The target is a bacterial DUF3224 domain-containing protein.

Target sequence: MATGKQVGEFSLKATSITLTPGPGGSVLVQGNFEGTSAAFGAILRTATFVSVGAKSGTFSVCAAAYLENGDTLTGNGQGTFESIGRHKWRLQELIDISDGRTFAVEGEIDLAARSWTGKIFERN

Starting minibinder: LRTSKFKRDANGELPPEDEREEQYERGKEFLAGNIRVARRLKAAGDTESLRVALSLVRSQARDLA

Here is the predicted structure of the unmutated complex.
Amino acid sequence: MATGKQVGEFSLKATSITLTPGPGGSVLVQGNFEGTSAAFGAILRTATFVSVGAKSGTFSVCAAAYLENGDTLTGNGQGTFESIGRHKWRLQELIDISDGRTFAVEGEIDLAARSWTGKIFERN
Amino acid sequence: LRTSKFKRDANGELPPEDEREEQYERGKEFLAGNIRVARRLKAAGDTESLRVALSLVRSQARDLA
Repeated sequence: MATGKQVGEFSLKATSITLTPGPGGSVLVQGNFEGTSAAFGAILRTATFVSVGAKSGTFSVCAAAYLENGDTLTGNGQGTFESIGRHKWRLQELIDISDGRTFAVEGEIDLAARSWTGKIFERN
Repeated sequence: LRTSKFKRDANGELPPEDEREEQYERGKEFLAGNIRVARRLKAAGDTESLRVALSLVRSQARDLA
């Protein structure tokens, strides 16, 4: 299935971040993010990041979208991240939605802005 | 590019050729990024995270095939 057309985008801010000791001296990072998408309404995301040396790693995400029409969508996904500069990371994710759709998401986290921005693509 | 990999509209029409090219190039960029991360995780010996990264690599490779 090819990555399809862009169907939305989002702009989120971190509301809280929890750090937990992980195996081998690693640190597990869980972040809560909230914000908006013109296509998907109000968005909440909780992500758990697992990194090696803070440069790159994987994450899991649980998300909810509260659409303007009152509908709620939920999603669960996994992805990778890699450093692209000083305290900035590019993220790539596949997320399954409660309505049966699957999306590909490309995003960026900028720690200085405490932001997670992204683009949402169909999977054909 | 195989046209069967693209969703047709209600009239049975493919997306325009430039949109198909963009979608394919984006898929290649996604795949390359996940391969880079997978290589780093393998070098670090993080087998659990590597499994996750490789599952994304496999899924995206199928998308492009």

Every structure and outcome described here was computed, and no affinity was measured.

The first mutant combined Q23L and L64I, and its predicted effect was negative. In the binder's first helix, Gln23 had rested against the target's Gly4, and leucine lay against both Thr3 and Gly4. Near the end of the second helix, position 64 traded a faint touch on the target's Met1 for one on Thr3. These small shifts did not explain the decline, and the starting design remained the running best.

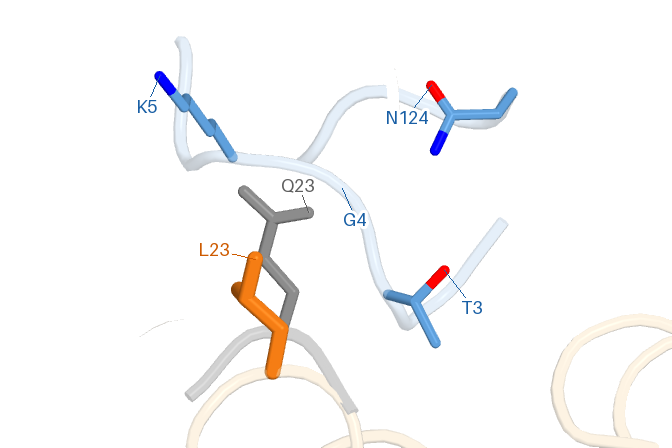
Q23L beside the target's Thr3, Gly4 and Lys5, with the old side chain in gray, the new one in orange and target residues in blue. The close-ups each come from a single predicted structure, whose polar contacts are dashed; a bond that most other predictions lack is treated as absent in the text.

G33K with R40N left predicted binding about the same. Gly33, in the first helix, had only grazed the target's Glu82 and Gln92. Lysine reached Gln92 and Arg90, but putting its positive charge near that arginine may have offset the added contact. Asn40 kept the hydrogen bond Arg40 had made to the target's Ser56, without the packing. Neither replacement was kept.

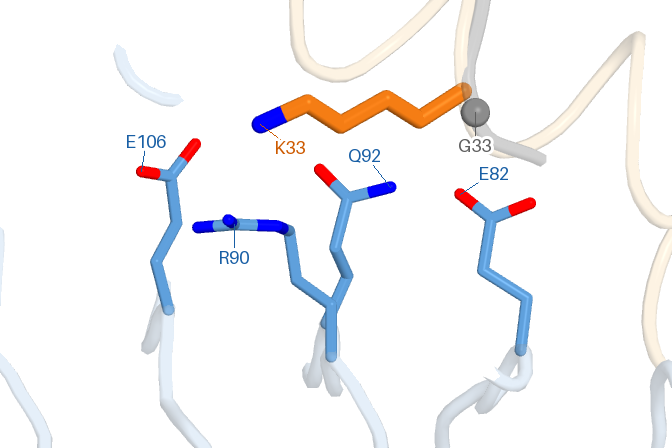
G33K among the target's Glu82, Arg90, Gln92 and Glu106.

The predicted effect of E29H and F30T, neighbours in the first helix, was neutral. Position 29 lost its slight contact with the target's Gln92. Phe30 had covered the target's Gln92, Ala104, Glu106 and Phe121, whereas the smaller threonine reached only Gln92 and Glu106. New contacts elsewhere, including the binder's Arg26 against the target's Glu106, may have compensated. The starting design stayed in place.

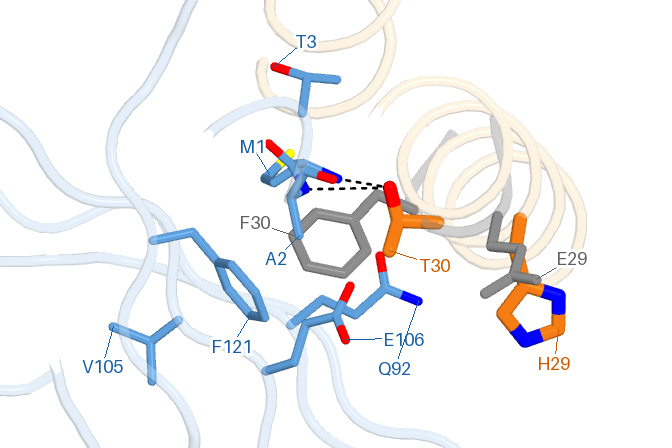
F30T and E29H with the target's Gln92, Val105, Glu106 and Phe121.

A mutant carrying N34I and R40H was more likely to bind, by the model. In the first helix, Asn34 had hydrogen-bonded to the target's Thr80, while isoleucine packed against Gln92 instead. His40 preserved the hydrogen bond to the target's Ser56, and the binder's Phe30 extended its contacts to the target's Glu93 and Leu94. A nonpolar side chain at 34 plausibly helped the helix settle onto these strands, though the two replacements were not tested separately. Both went into the new running best.

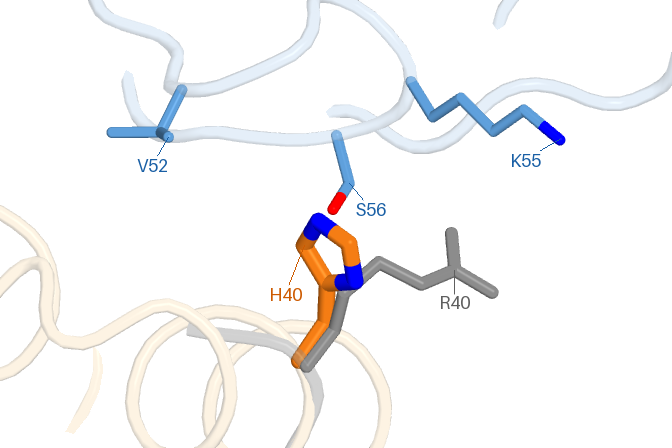
R40H near the target's Val52, Lys55 and Ser56.

F6D plus L56F had a strongly negative predicted effect. Phe6, in a binder loop, had only brushed the target's Asn124, and aspartate made no lasting contact. Leu56, in the second helix, had sat against the target's Gln78, Gly79 and Leu94. Phenylalanine there reached Thr80 but lost Leu94, and the binder's Val52 came away from Gln78. The rigid ring may have fitted poorly, although removing Phe6 could also have mattered. The mutant was discarded.

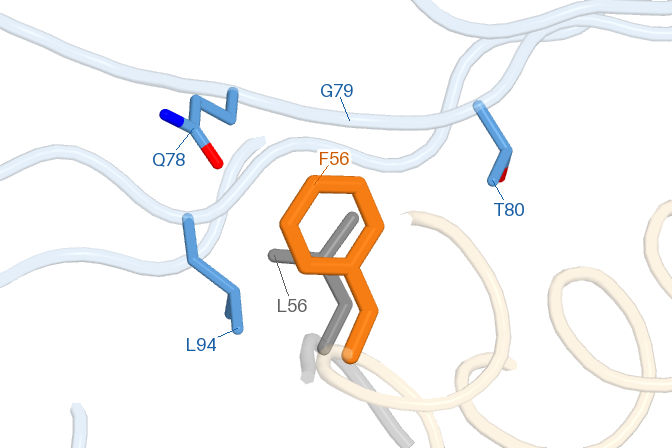
L56F against the target's Gln78, Gly79, Thr80 and Leu94.

With H40F and A53L, the design was far less likely to bind, by the model, and was dropped. No reliable bound arrangement emerged, so there were no new contacts to read. Phenylalanine could not supply the side-chain hydrogen bond His40 had made to the target's Ser56. Ala53, in the second helix, had lightly touched the target's Thr58 and Thr80, where leucine might have lacked room. This mutant alone could not separate those explanations.

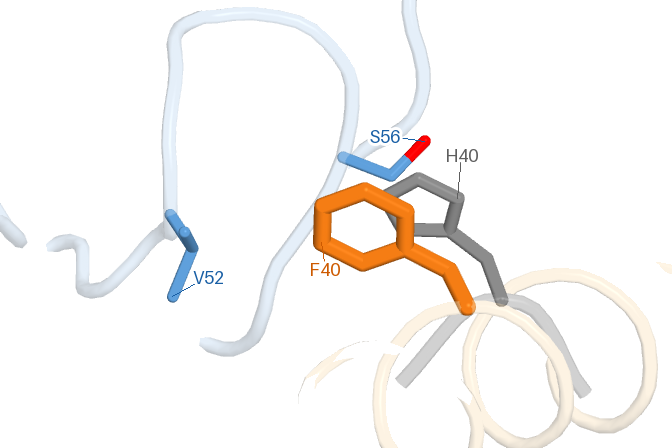
H40F beside the target's Val52 and Ser56.

Pairing H40F with K5D made little predicted difference. Phe40 packed against the target's Lys55 and Ser56 in place of the hydrogen bond, and the binder's loop position 5 stayed at the fringe, near the target's Asn124. The hydrogen bond therefore looked dispensable, which pointed to A53L as the likelier problem in the previous mutant. The running best did not change.

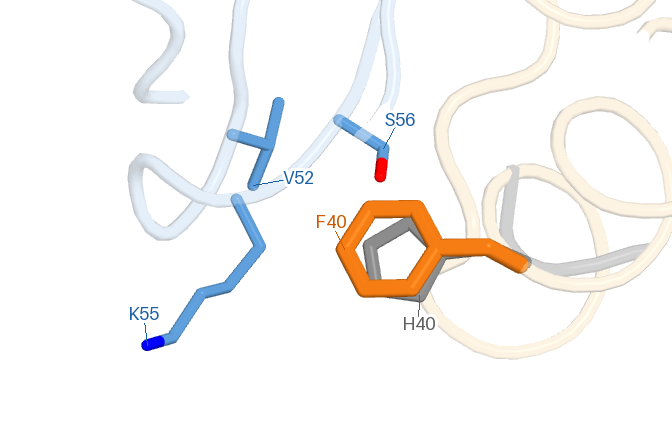
H40F with the target's Val52, Lys55 and Ser56.

For F30H with L56F, the predicted effect was sharply negative, and the model could not place the binder with confidence. Phe30 had covered a broad patch of the target, including Gln92 to Leu94 and Ala104 to Glu106, which the more polar histidine might have suited less well. However, threonine had been tolerated at 30, while L56F had now appeared in two badly affected mutants, making it the stronger suspect. Neither was retained.

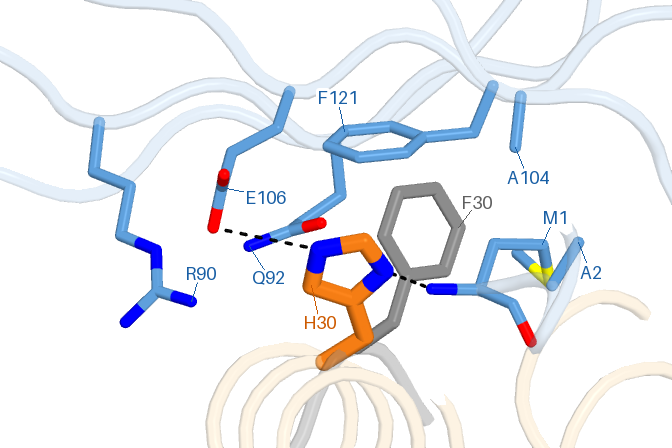
F30H near the target's Gln92, Ala104, Glu106 and Phe121.

R36N and V52N made the design less likely to bind, by the model. Arg36, in the first helix, had formed a salt bridge with the target's Glu82, and neutral asparagine offered only a hydrogen bond. The binder's Val52, in the second helix, had packed against the target's Thr58 and Gln78, whereas asparagine scarcely reached Thr58. The lost charge pair, the lost nonpolar packing or both could have been responsible, and the running best stood.

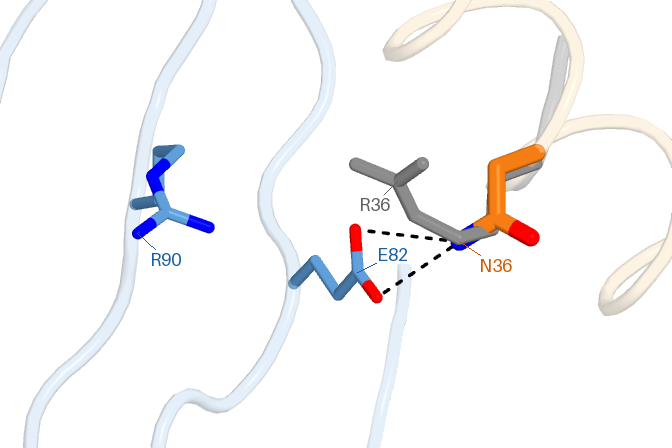
R36N beside the target's Glu82 and Arg90.

Predicted binding held roughly steady with K7M and R36K. Lysine kept the salt bridge to the target's Glu82 and, like arginine, sat near the similarly charged Arg90, suggesting that either positive side chain would serve at 36. In the binder's loop, Met7 lay against the target's Asn124, which Lys7 had only skimmed, with no evident benefit. The pair was not carried forward.

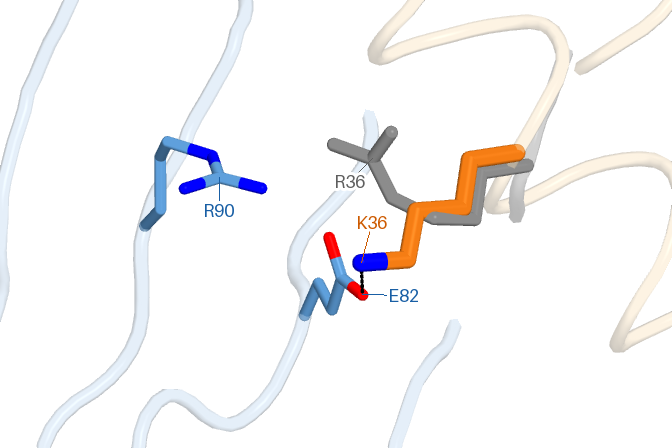
R36K with the target's Glu82 and Arg90.

The combination of V37M and A53Y was much less likely to bind, by the model, and yielded no dependable complex. Val37, in the first helix, had nestled against the target's Ser56, Gly57, Thr80 and Glu82, while Ala53 lay beside Thr58 and Thr80. Both replacements added bulk over the same part of the target, so crowding was a reasonable inference, though neither could be singled out. Both were dropped.

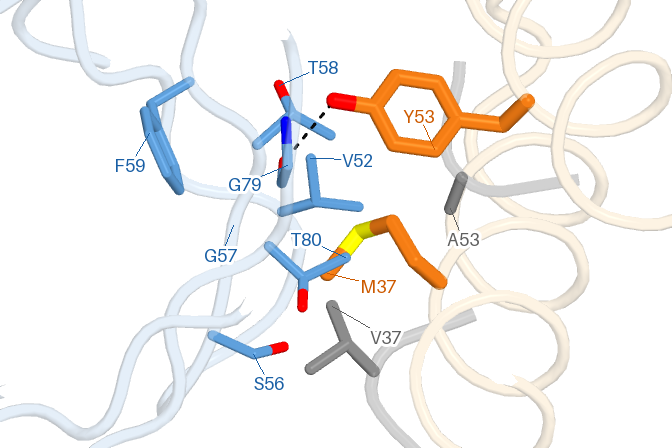
V37M and A53Y by the target's Ser56, Gly57, Thr58 and Thr80.

S59E together with L64I had essentially no predicted effect. In the second helix, Ser59 had hydrogen-bonded to the target's Arg123, and glutamate formed a salt bridge with it while also packing against Leu94. Ile64 lost the contacts Leu64 had made with the target's Met1 and Ala2, so a gain and a loss may have cancelled. The running best was retained. That L64I was tolerated here also cast some suspicion on Q23L in the first mutant.

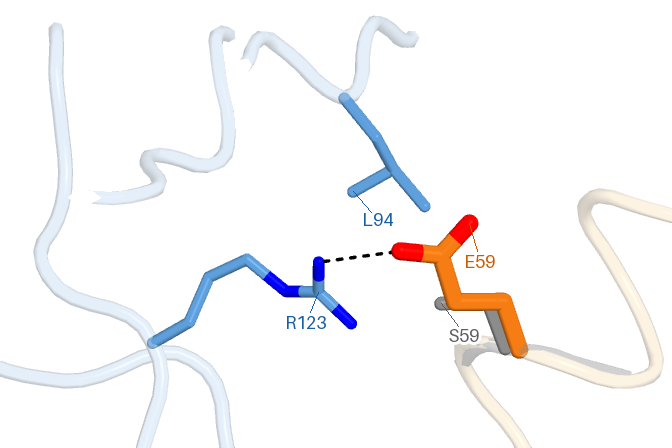
S59E next to the target's Leu94 and Arg123.

A large negative effect was predicted for A53E with L64K, and the binder had no convincing placement. Lysine removed a nonpolar side chain from beside the target's Met1 and Ala2, but losing those contacts had just been tolerated. Glutamate at 53, which put both bulk and charge next to the target's Thr58 and Thr80, seemed the more probable cause. The mutant was set aside.

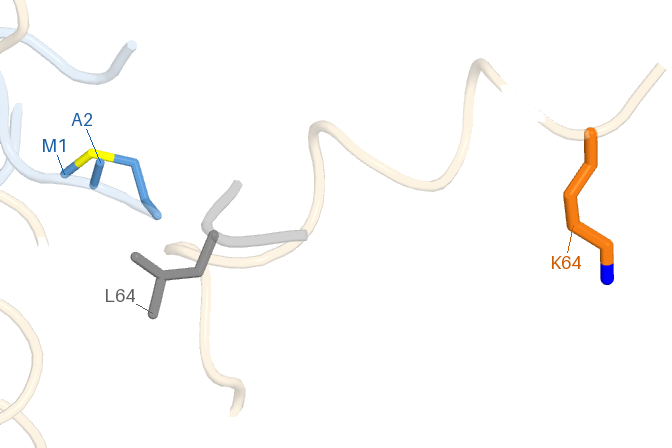
L64K near the target's Met1 and Ala2, with the mutant laid onto the earlier design's pose.

D63Y and L64Y left the design about as likely to bind, by the model. At the end of the second helix, Asp63 had formed a salt bridge with the target's Arg123. Tyrosine gave that up, but packed against Met1, Ala2 and Asn124 and hydrogen-bonded to the Asn124 backbone. Tyr64 made no consistent contact. This end of the binder seemed able to exchange one set of interactions for another, and the running best stayed as it was.

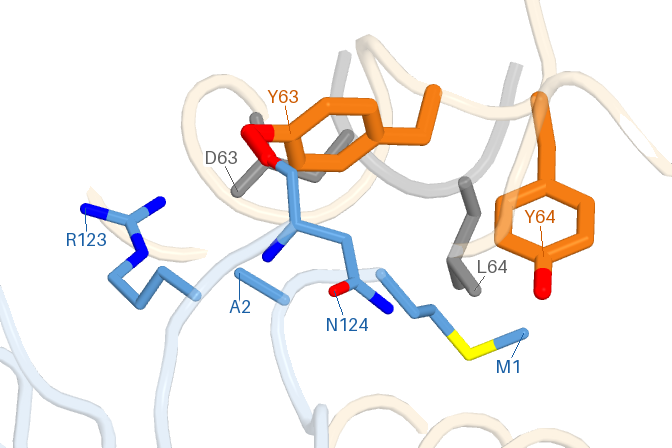
D63Y and L64Y with the target's Met1, Ala2, Arg123 and Asn124.

When A53Y was combined with S59E, the predicted effect was heavily negative, again without a trustworthy bound structure. S59E had been tolerated earlier, which implicated the tyrosine. Leucine, glutamate and tyrosine at 53 had all accompanied a steep decline despite their different chemistry, so size was the simplest explanation. Alanine's light touch on the target's Thr58 and Thr80 probably reflected a tight space, and Ala53 stayed.

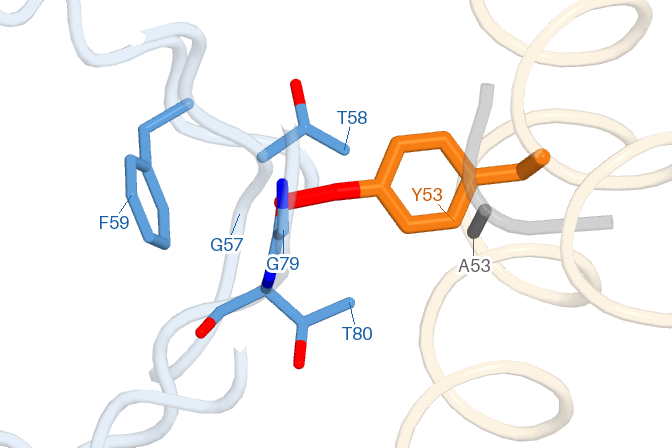
A53Y by the target's Thr58, Gly79 and Thr80.

I34F with H40E had a positive predicted effect. Ile34 had packed only against the target's Gln92, while phenylalanine spanned Thr80, Gln92 and Leu94. Glu40 maintained the hydrogen bond to the target's Ser56. Nearby, the binder's Phe30 shifted from the target's Glu93 and Leu94 toward Phe121, and its Glu29 gained a backbone hydrogen bond with Gln92. Broader nonpolar coverage at 34 may have helped, but Glu40 could have contributed too. This mutant became the running best.

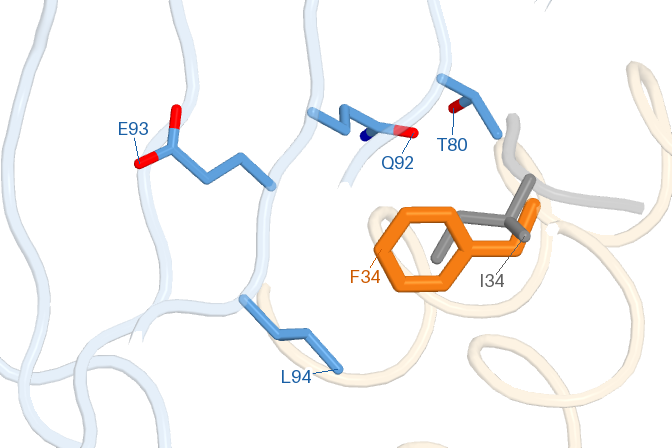
I34F against the target's Thr80, Gln92 and Leu94.

The model found K5N with F34L about equally likely to bind. The binder's position 5 remained peripheral, just touching the target's Met1 and Asn124. Leu34 kept only the contact with the target's Thr80, but the binder's Phe30 returned to Glu93 and Leu94, perhaps filling in for the missing ring. An aromatic side chain at 34 thus did not appear essential. Neither replacement was adopted.

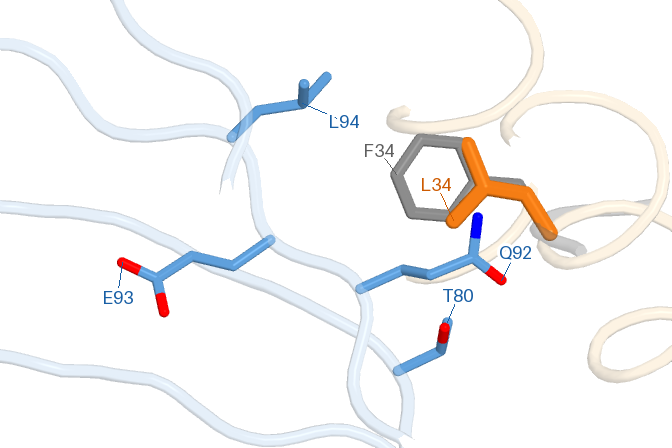
F34L with the target's Thr80, Gln92 and Leu94.

The best design overall was the I34F and H40E mutant, which differed from the start by N34F and R40E. It had a confidently predicted interface and was far more likely to bind than the starting design, by the model.

Final sequence: LRTSKFKRDANGELPPEDEREEQYERGKEFLAGFIRVARELKAAGDTESLRVALSLVRSQARDLA

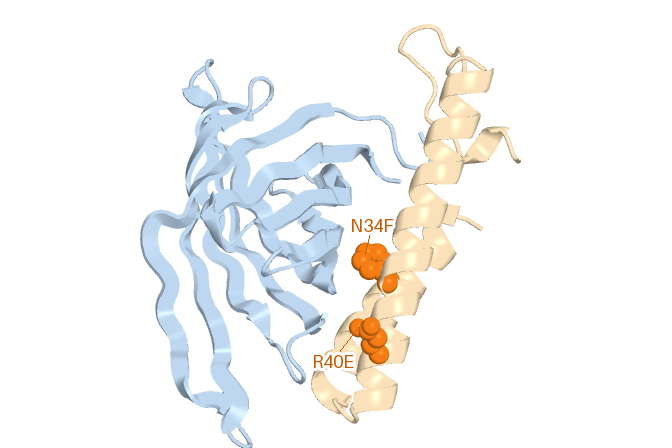
The whole final complex, with the target in pale blue, the binder in pale orange and the side chains that differ from the start as orange spheres.

Taken together, the predictions favored nonpolar packing from two binder helices across the target's strands. On the first helix, that meant phenylalanine or leucine at 34, by the target's Thr80, and Phe30 over Gln92, Ala104 to Glu106 and Phe121, although threonine was tolerated at 30. Compact Val37 sat against the target's Ser56 and Thr80. On the second helix, they favored keeping Val52 against the target's Thr58 and Gln78, a small alanine at 53, and Leu56 against Gly79 and Leu94.

Around that core, the predictions favored arginine or lysine at 36 for the target's Glu82, and serine or glutamate at 59 for its Arg123. Glutamate at 40, hydrogen-bonded to the target's Ser56, was part of the best design, though that position accepted varied chemistry. Binder positions 5, 7, 63 and 64 also showed some latitude.

The clearest things to avoid were a larger side chain at 53 and phenylalanine at 56. Leucine at 23, histidine at 30, methionine at 37, aspartate at 6 and asparagine at 36 or 52 also appeared in mutants predicted to bind less well, but each came with a second replacement, so the case against them was weaker.